# Shaping a nanobody against a Verrucomicrobiota nucleotidyltransferase family protein

The target, a nucleotidyltransferase family protein from Verrucomicrobiota: MHIRGKPDRRGTRNYRNPSSGLRRGLPSLLIGANAVIMLGHIRNTIDLDLLVPEYARSEWLDLLRDLGYRFFDGAAAFAQFEPLDKTGSPVDLMFVEQSTWEKLKKGAKEMDLGGERVLLPRPEYLVALKLHAAASPTRSKPEVDWEDIRQIVRIAALDPAEESFRALILRYGGEDALAKIQSFSREK

The binder, a nanobody, starts as: ELQLVESGGGLVQAGGSLTVSCAASGRTISNYVMGWSRQAPGKERELVAGINGGGNTYYADTVKGRFTISRDNAKNTLYLQMNSLKPEDTAMYYCAADQFVIGPDDFDYWGQGTQVTVSG

Predicted structure:
């Protein structure tokens, strides 16, 4: 599906930056390590992680192909790309249904990532996504997810006693996660 | 499209146990957040238990320690084991699912419900 918008996305076949989707009128939310960095946490990452609606799948695949990316792994809910040119960074797409996309997009904030405009989901939603990832039995380094959660909570001043955030924590991390997040205030 | 069908409800004596099931079809449930909500006559619907794709669980205070939610991804089925049942547990029990749930009853997919009645 081609989402019409600003003229600047026409004739941009040679775009080098995969985060340029917003400027080209393609829907995405920045997630993962780069979203945490944009909130103000200093750490390194090599991957770009984007959450995108399923209805935009084909346009995202076309954009990444035009930017010199090759699909190398995936399933119904994700696609992973590697750059043909070693100067780029790998890109991961997470695909969600339209209703989920609308929920996660609500309250998203426009930010600047390397000269490109990107959308960040609300910090509470980033915590929920990280809690889900950290709980996976196949997660190789859940302690990195937990440090990211700590920094999101600190930087965005999230209150784990606030009912809506508490409910998100319980849903995605359970009682153990709630107790752990609540303990962050005792550490500082 | 994901479809949910509950079963296993019925009449049970206070102090007894019952398992309700939710068979899912149309899509695999492994990546969904799922839950059980209940509604008693004259009351608002209440989320009583939830489980995410990673296996983390949530329980309302009113059922904690008595109810256990579980899922069998190979059978595409969600379960609620209810022990030490009380008359106040009498309600229609609904299975629910979504990829991302913000509020307590913010699910896109719902079953038609199964009645649980606790007497005594």
């Amino acid at each position: 599906m081609h989402i019409r918008g600003k003229p600047d996305r026409r004739g941009t076949r040679n775009y080098r930056n995969p985060s340029s989707g917003l400027r080209r009128g393609l829907p995405s939310l920045l997630i993962g390590a780069n979203a945490v960095i944009m909130l103000g946490h200093i750490r390194n990452t090599i991957d770009l992680d984007l959450l995108v609606p399923e209805y935009a799948r084909s346009e995202w695949l076309d954009l990444l192909r035009d930017l010199g990316y090759r699909f190398f792994d995936g399933a119904a809910a994700f696609a992973q790309f590697e750059p043909l040119d070693k100067t780029g960074s790998p890109v991961d797409l997470m695909f969600v249904e339209q209703s989920t996309w609308e929920k996660l997009k609500k309250g998203a904030k426009e930010m600047d990532l390397g000269g490109e405009r990107v959308l960040l989901p609300r910090p509470e939603y980033l915590v929920a996504l990280k809690l889900h990832a950290a709980a996976s039995p196949t997660r190789s380094k859940p302690e990195v997810d937990w440090e990211d959660i700590r920094q999101i909570v600190r930087i965005a001043a999230l209150d784990p006693a606030e009912e809506s955030f508490r409910a998100l924590i319980l849903r995605y991390g359970g009682e153990d996660a709630l107790a752990k997040i609540q303990s962050f205030s005792r550490e500082k | 499209e994901l479809q949910l069908v509950e079963s296993g409800g019925g009449l049970v004596q206070a102090g007894g146990s019952l398992t309700v099931s939710c068979a899912a079809s149309g899509r695999t449930i492994s990546n969904y957040v799922m839950g059980w909500s209940r509604q008693a006559p004259g009351k608002e619907r209440e989320l009583v238990a939830g489980i995410n794709g990673g296996g983390n669980t949530y329980y309302a205070d009113t059922v904690k320690g008595r109810f256990t939610i579980s899922r069998d991804n190979a059978k595409n089925t969600l379960y609620l084991q209810m022990n030490s049942l009380k008359p106040e547990d009498t309600a229609m029990y609904y299975c629910a699912a979504d990829q991302f749930v913000i509020g307590p009853d913010d699910f896109d997919y719902w079953g038609q419900g199964t009645q649980v009645t606790v007497s005594g």

The site is mostly helical. The binder's CDR3 loop meets a polar stretch of the target, from Glu97 to Lys103, and a hydrophobic patch formed by target Leu104, Tyr125, Ala128 and Tyr172. CDR1 also reaches target Glu97, while CDR2 lies along target Leu170 to Gly173.

All structures and outcomes here are computed predictions, untested by experiment. Each round makes substitutions in the incumbent, the best design so far, and is judged against it.

## The loops around target Arg171 and Glu97

Round 1 changes binder Asn56 to Thr, Ile102 to Leu and Gly103 to Asp. Here is the call: predicted binding is up, and all three carry forward. Thr56 still touches target Gly173 but gives up a hydrogen bond to the target backbone at Tyr172. Leu102, like Ile, rests against target Lys103 and Tyr125. Binder position 103 loses its backbone hydrogen bond to target Arg171, while binder Val101 gains one. No single substitution can take the credit.

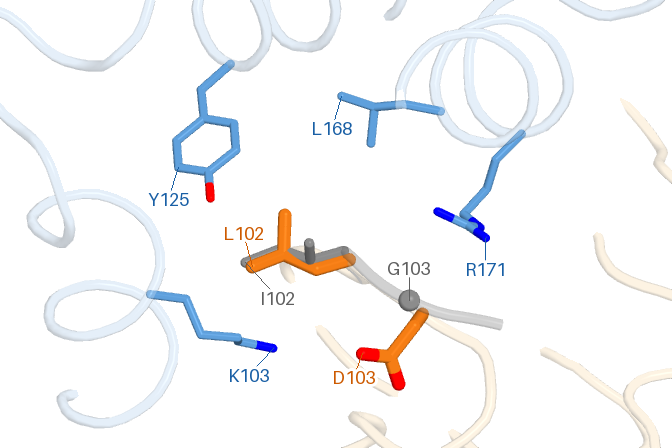
Binder Ile102 to Leu and Gly103 to Asp near target Lys103, Tyr125 and Arg171, with old side chains gray, new ones orange and target residues blue. Only one of the repeated predictions is pictured each time, with dashes for its possible hydrogen bonds; the description keeps to bonds found in a majority of the models.

Round 2 tries Gln99 to Phe on the binder: predicted binding falls far below the incumbent's. Gln99 lies against target Val96, Glu97 and Thr100, hydrogen bonding to Thr100 and the Glu97 backbone. With Phe, the model cannot place the binder reliably. The ring cannot make those bonds and may also be too bulky.

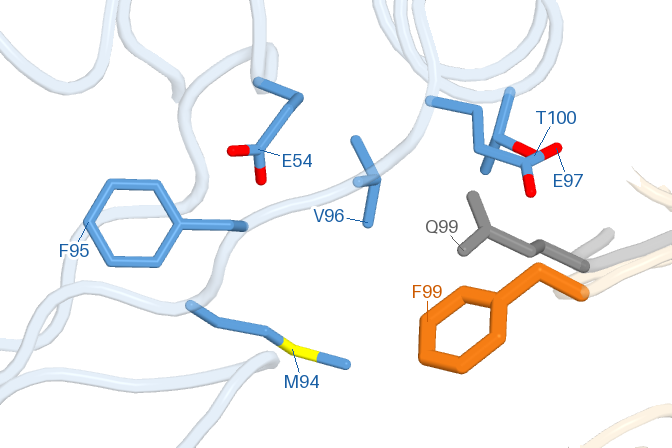
Binder Gln99 to Phe, with target Val96, Glu97 and Thr100 among its neighbours.

Round 3 takes binder Asn31 to Thr, which, per the model, probably leaves affinity about the same. This CDR1 asparagine only grazes target Ala77, and Thr finds no lasting contact, so little seems to be at stake. The incumbent keeps Asn31.

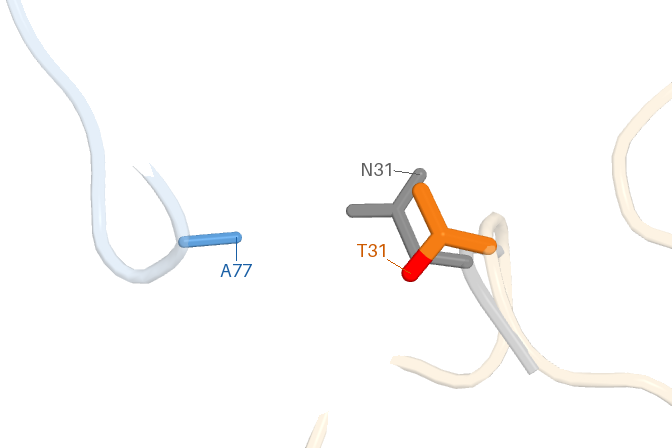
Binder Asn31 to Thr beside target Ala77.

Round 4 looks at binder Tyr58 to Phe. The predicted call is enhanced binding, making this the new incumbent. In CDR2, Tyr58 only brushes target Leu170, whereas Phe58 settles against target Arg171. Removing the hydroxyl may let the ring sit more comfortably along the arginine's hydrocarbon stem.

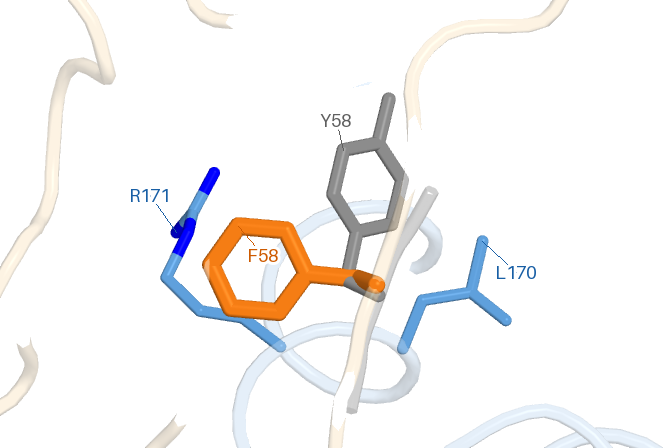
Binder Tyr58 to Phe beside target Leu170 and Arg171.

In round 5, binder Tyr109 goes to Gly, and modelled binding afterwards is far weaker. This CDR3 tyrosine both leans on target Glu97 and hydrogen bonds to it; without it, no convincing complex emerges. Glycine removes the side chain and may loosen the loop as well, so Tyr109 stays.

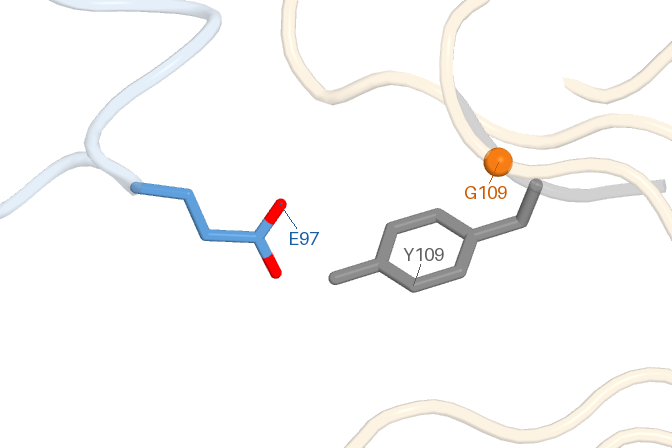
Binder Tyr109 to Gly beside target Glu97.

Round 6 changes binder Val101 to Trp, which, from what the model says, likely diminishes binding. Trp keeps the backbone hydrogen bonds to target Arg171 and Tyr172, and still lies against Arg171. Elsewhere, binder Leu102 gains contact with target Leu104, but binder Val33 loses target Tyr172. The large ring may shift the neighbouring loops, and it is not kept.

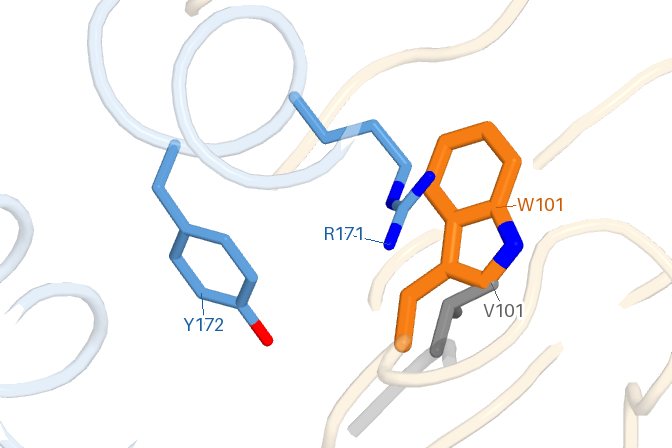
Binder Val101 to Trp beside target Arg171 and Tyr172.

## The CDR2 and CDR1 flanks

Here is the call for round 7, binder Gly53 to Tyr: predicted binding is down, and Gly stays. Gly53 has no stable target contact, while Tyr reaches target His132. That added contact does not explain the decline; perhaps CDR2 needs glycine's small size or backbone freedom.

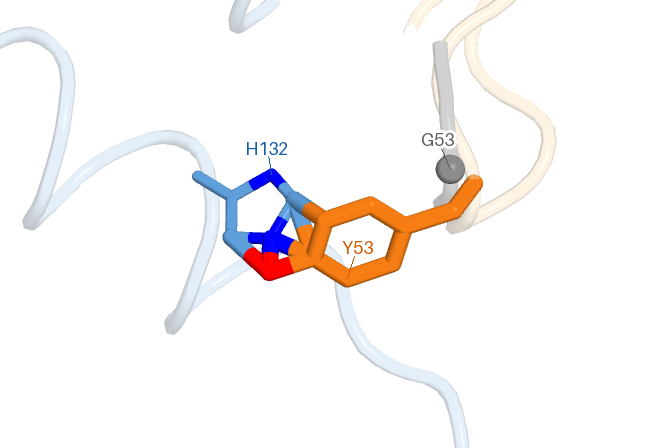
Binder Gly53 to Tyr beside target His132.

Round 8 tries Thr56 to Ile on the binder: predicted binding rises above the incumbent's, and Ile56 carries forward. Both residues sit against target Gly173. Glycine leaves the target backbone exposed, and a larger, wholly nonpolar side chain plausibly covers that surface better.

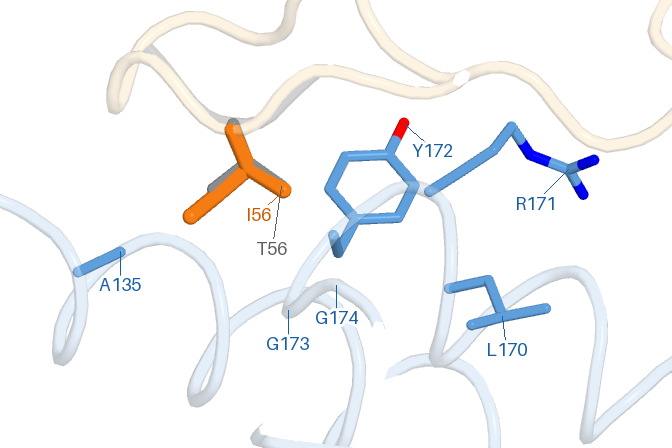
Binder Thr56 to Ile near target Ala135 and the stretch from Leu170 to Gly174.

Round 9 takes binder Arg27 to Lys, which, per the model, probably makes little difference to affinity. Arg27 forms salt bridges with target Glu54 and Glu97, while Lys keeps only the one to Glu97. This suggests that the Glu54 bridge adds little. The incumbent retains Arg.

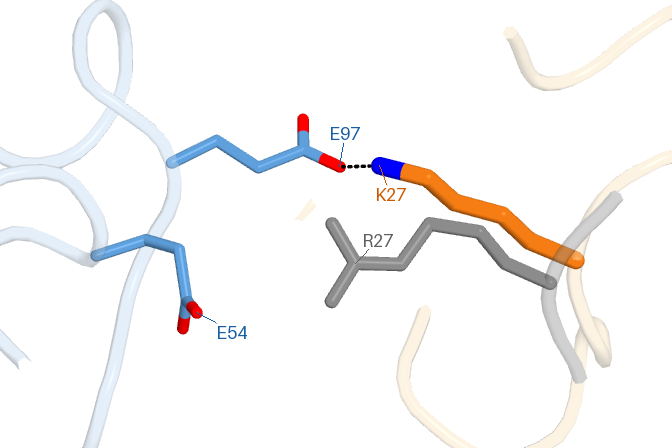
Binder Arg27 to Lys beside target Glu54 and Glu97.

## CDR3 and its neighbours

Round 10 looks at binder Ile56 to Asn, Gln99 to Glu and Asp108 to Gln. The predicted call is reduced binding, so none is kept. Asn56 still touches target Gly173. Glu99 preserves glutamine's hydrogen bonds but brings a negative charge close to target Glu97. Gln108 relieves a similar repulsion, yet loses the salt bridge to target Lys103. Elsewhere, binder Lys64 gains a salt bridge to target Glu175, and binder Tyr32 no longer rests on target Glu97. The blame cannot be divided from this round alone.

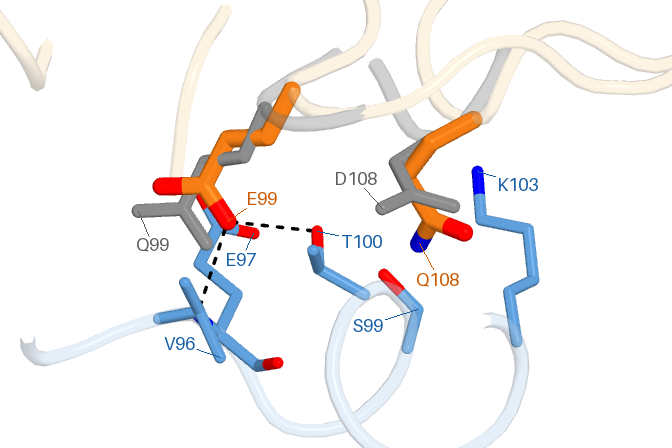
Binder Gln99 to Glu and Asp108 to Gln near target Glu97, Ser99, Thr100 and Lys103.

Round 11 combines binder Val33 to Leu, Asp98 to Asn and Phe100 to Glu. Modelled binding afterwards is far weaker, and the incumbent stands. Beforehand, Val33 touches target Tyr172, Asp98 pairs with target Lys103, and Phe100 sits in the hydrophobic patch. The variant has no dependable bound arrangement. Burying a charge in that patch is a plausible cause, but neutralizing Asp98 or enlarging Val33 could also contribute.

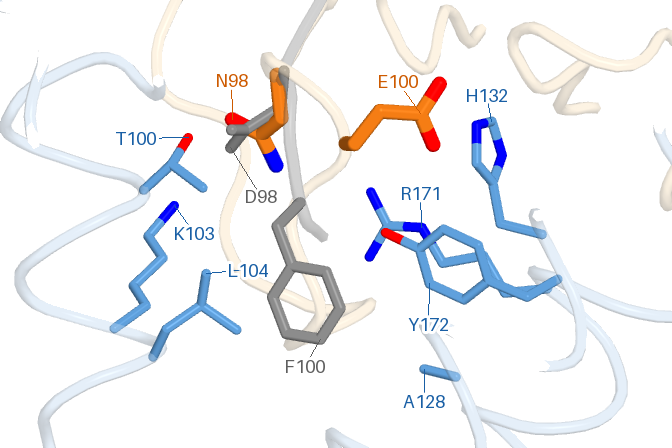
Binder Phe100 to Glu and Asp98 to Asn near target Lys103, Leu104, Ala128 and Tyr172.

Round 12 changes binder Leu102 to Pro, and the model suggests this likely diminishes binding. Pro still meets target Lys103 and Tyr125, and backbone hydrogen bonds appear from it to target Arg171 and from binder Asp106 to target Lys103. However, binder Phe100 loses target Ala128, and binder Arg27 loses target Glu54. Proline here may bend the loop enough to disturb Phe100. Leu stays.

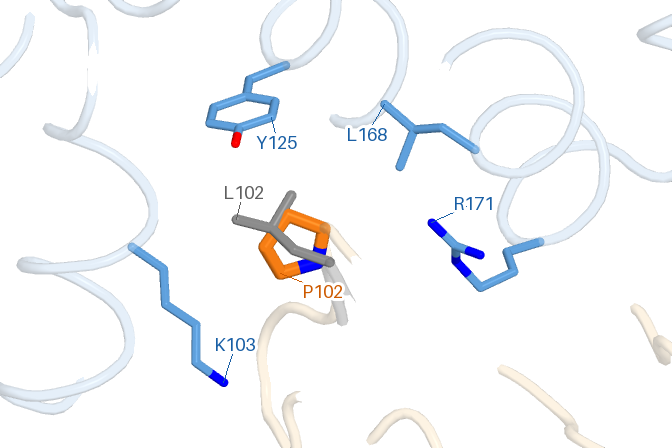
Binder Leu102 to Pro near target Lys103, Tyr125, Leu168 and Arg171.

Here is the call for round 13, binder Ile56 to Asn on its own: predicted binding is sharply down, and Ile stays. Asn still touches target Gly173 and even hydrogen bonds to its backbone. With Ile also outranking Thr, nonpolar coverage seems worth more here than a hydrogen bond. The drop is milder in round 10, which includes this same substitution, so its cost may depend on the accompanying changes.

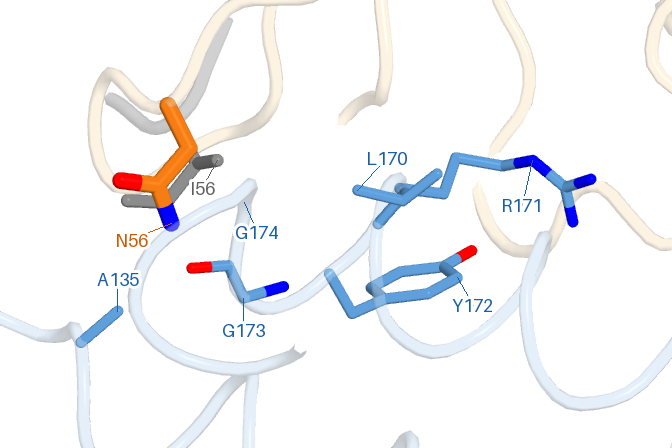
Binder Ile56 to Asn near target Ala135 and the stretch from Leu170 to Gly174.

Round 14 tries Gln99 to Arg on the binder: predicted binding is far below the incumbent's. A positive charge near target Glu97 might look attractive, but the model finds no trustworthy placement. Gln99 bonds to that residue's backbone and to target Thr100. Since Phe also fares badly, glutamine's size and bonding geometry probably matter, and it remains.

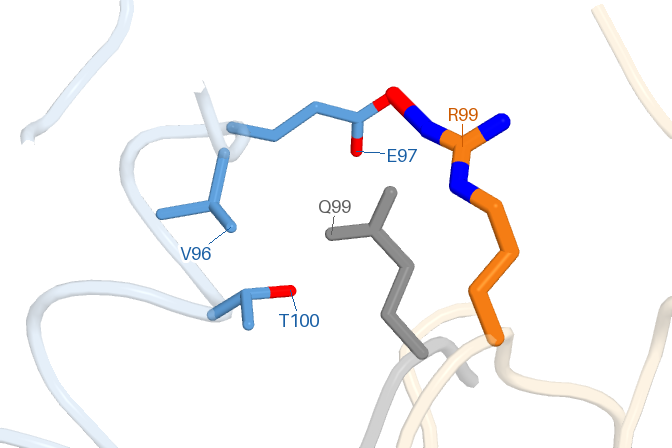
Binder Gln99 to Arg beside target Val96, Glu97 and Thr100.

Round 15 takes binder Val101 to Pro, which, per the model, probably boosts affinity and becomes the incumbent. The backbone hydrogen bonds to target Arg171 and Tyr172 survive, though valine's packing against Arg171 goes. Binder Phe100 now reaches target Leu129 and His132, and binder Gln99 meets target Val96. In exchange, binder Asn52 and Phe100 lose hydrogen bonds, and binder Arg27 loses its bridge to target Glu54. Where Trp adds bulk, proline may hold CDR3 in a shape that seats Phe100 better.

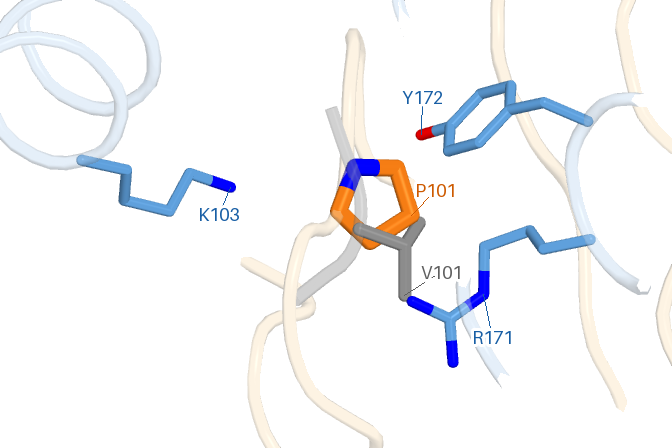
Binder Val101 to Pro near target Lys103, Arg171 and Tyr172.

## The whole interface

The best design overall: ELQLVESGGGLVQAGGSLTVSCAASGRTISNYVMGWSRQAPGKERELVAGINGGGITFYADTVKGRFTISRDNAKNTLYLQMNSLKPEDTAMYYCAADQFPLDPDDFDYWGQGTQVTVSG

It carries Asn56 to Ile, Tyr58 to Phe, Val101 to Pro, Ile102 to Leu and Gly103 to Asp. Its predicted binding is far better than the starting design's, and its interface is modelled with confidence.

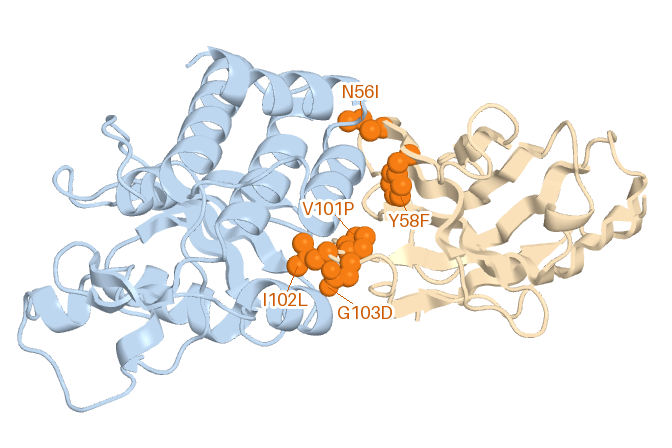
The final complex, with the target pale blue, the binder pale orange and side chains that differ from the start as orange spheres.

The predictions favor a binder with a hydrophobic CDR3 centre: Phe100 among target Leu104, Ala128, Leu129, His132 and Tyr172, followed by a compact Pro101 and an aliphatic Leu102. Around target Glu97, they favor the amide of binder Gln99 and the hydrogen-bonding aromatic Tyr109, while binder Asp98 and Asp106 supply negative charge to target Lys103. The case for Phe100 and these aspartates rests mainly on contacts, since none is changed alone. In CDR2, they favor nonpolar Ile56 and Phe58 against target Gly173 and Arg171.

Binder positions 27 and 31 tolerate the conservative substitutions tried. Elsewhere on the binder, the predictions argue against large rings at 53 and 101, Phe or Arg at 99, Asn at 56, Pro at 102 and Gly at 109.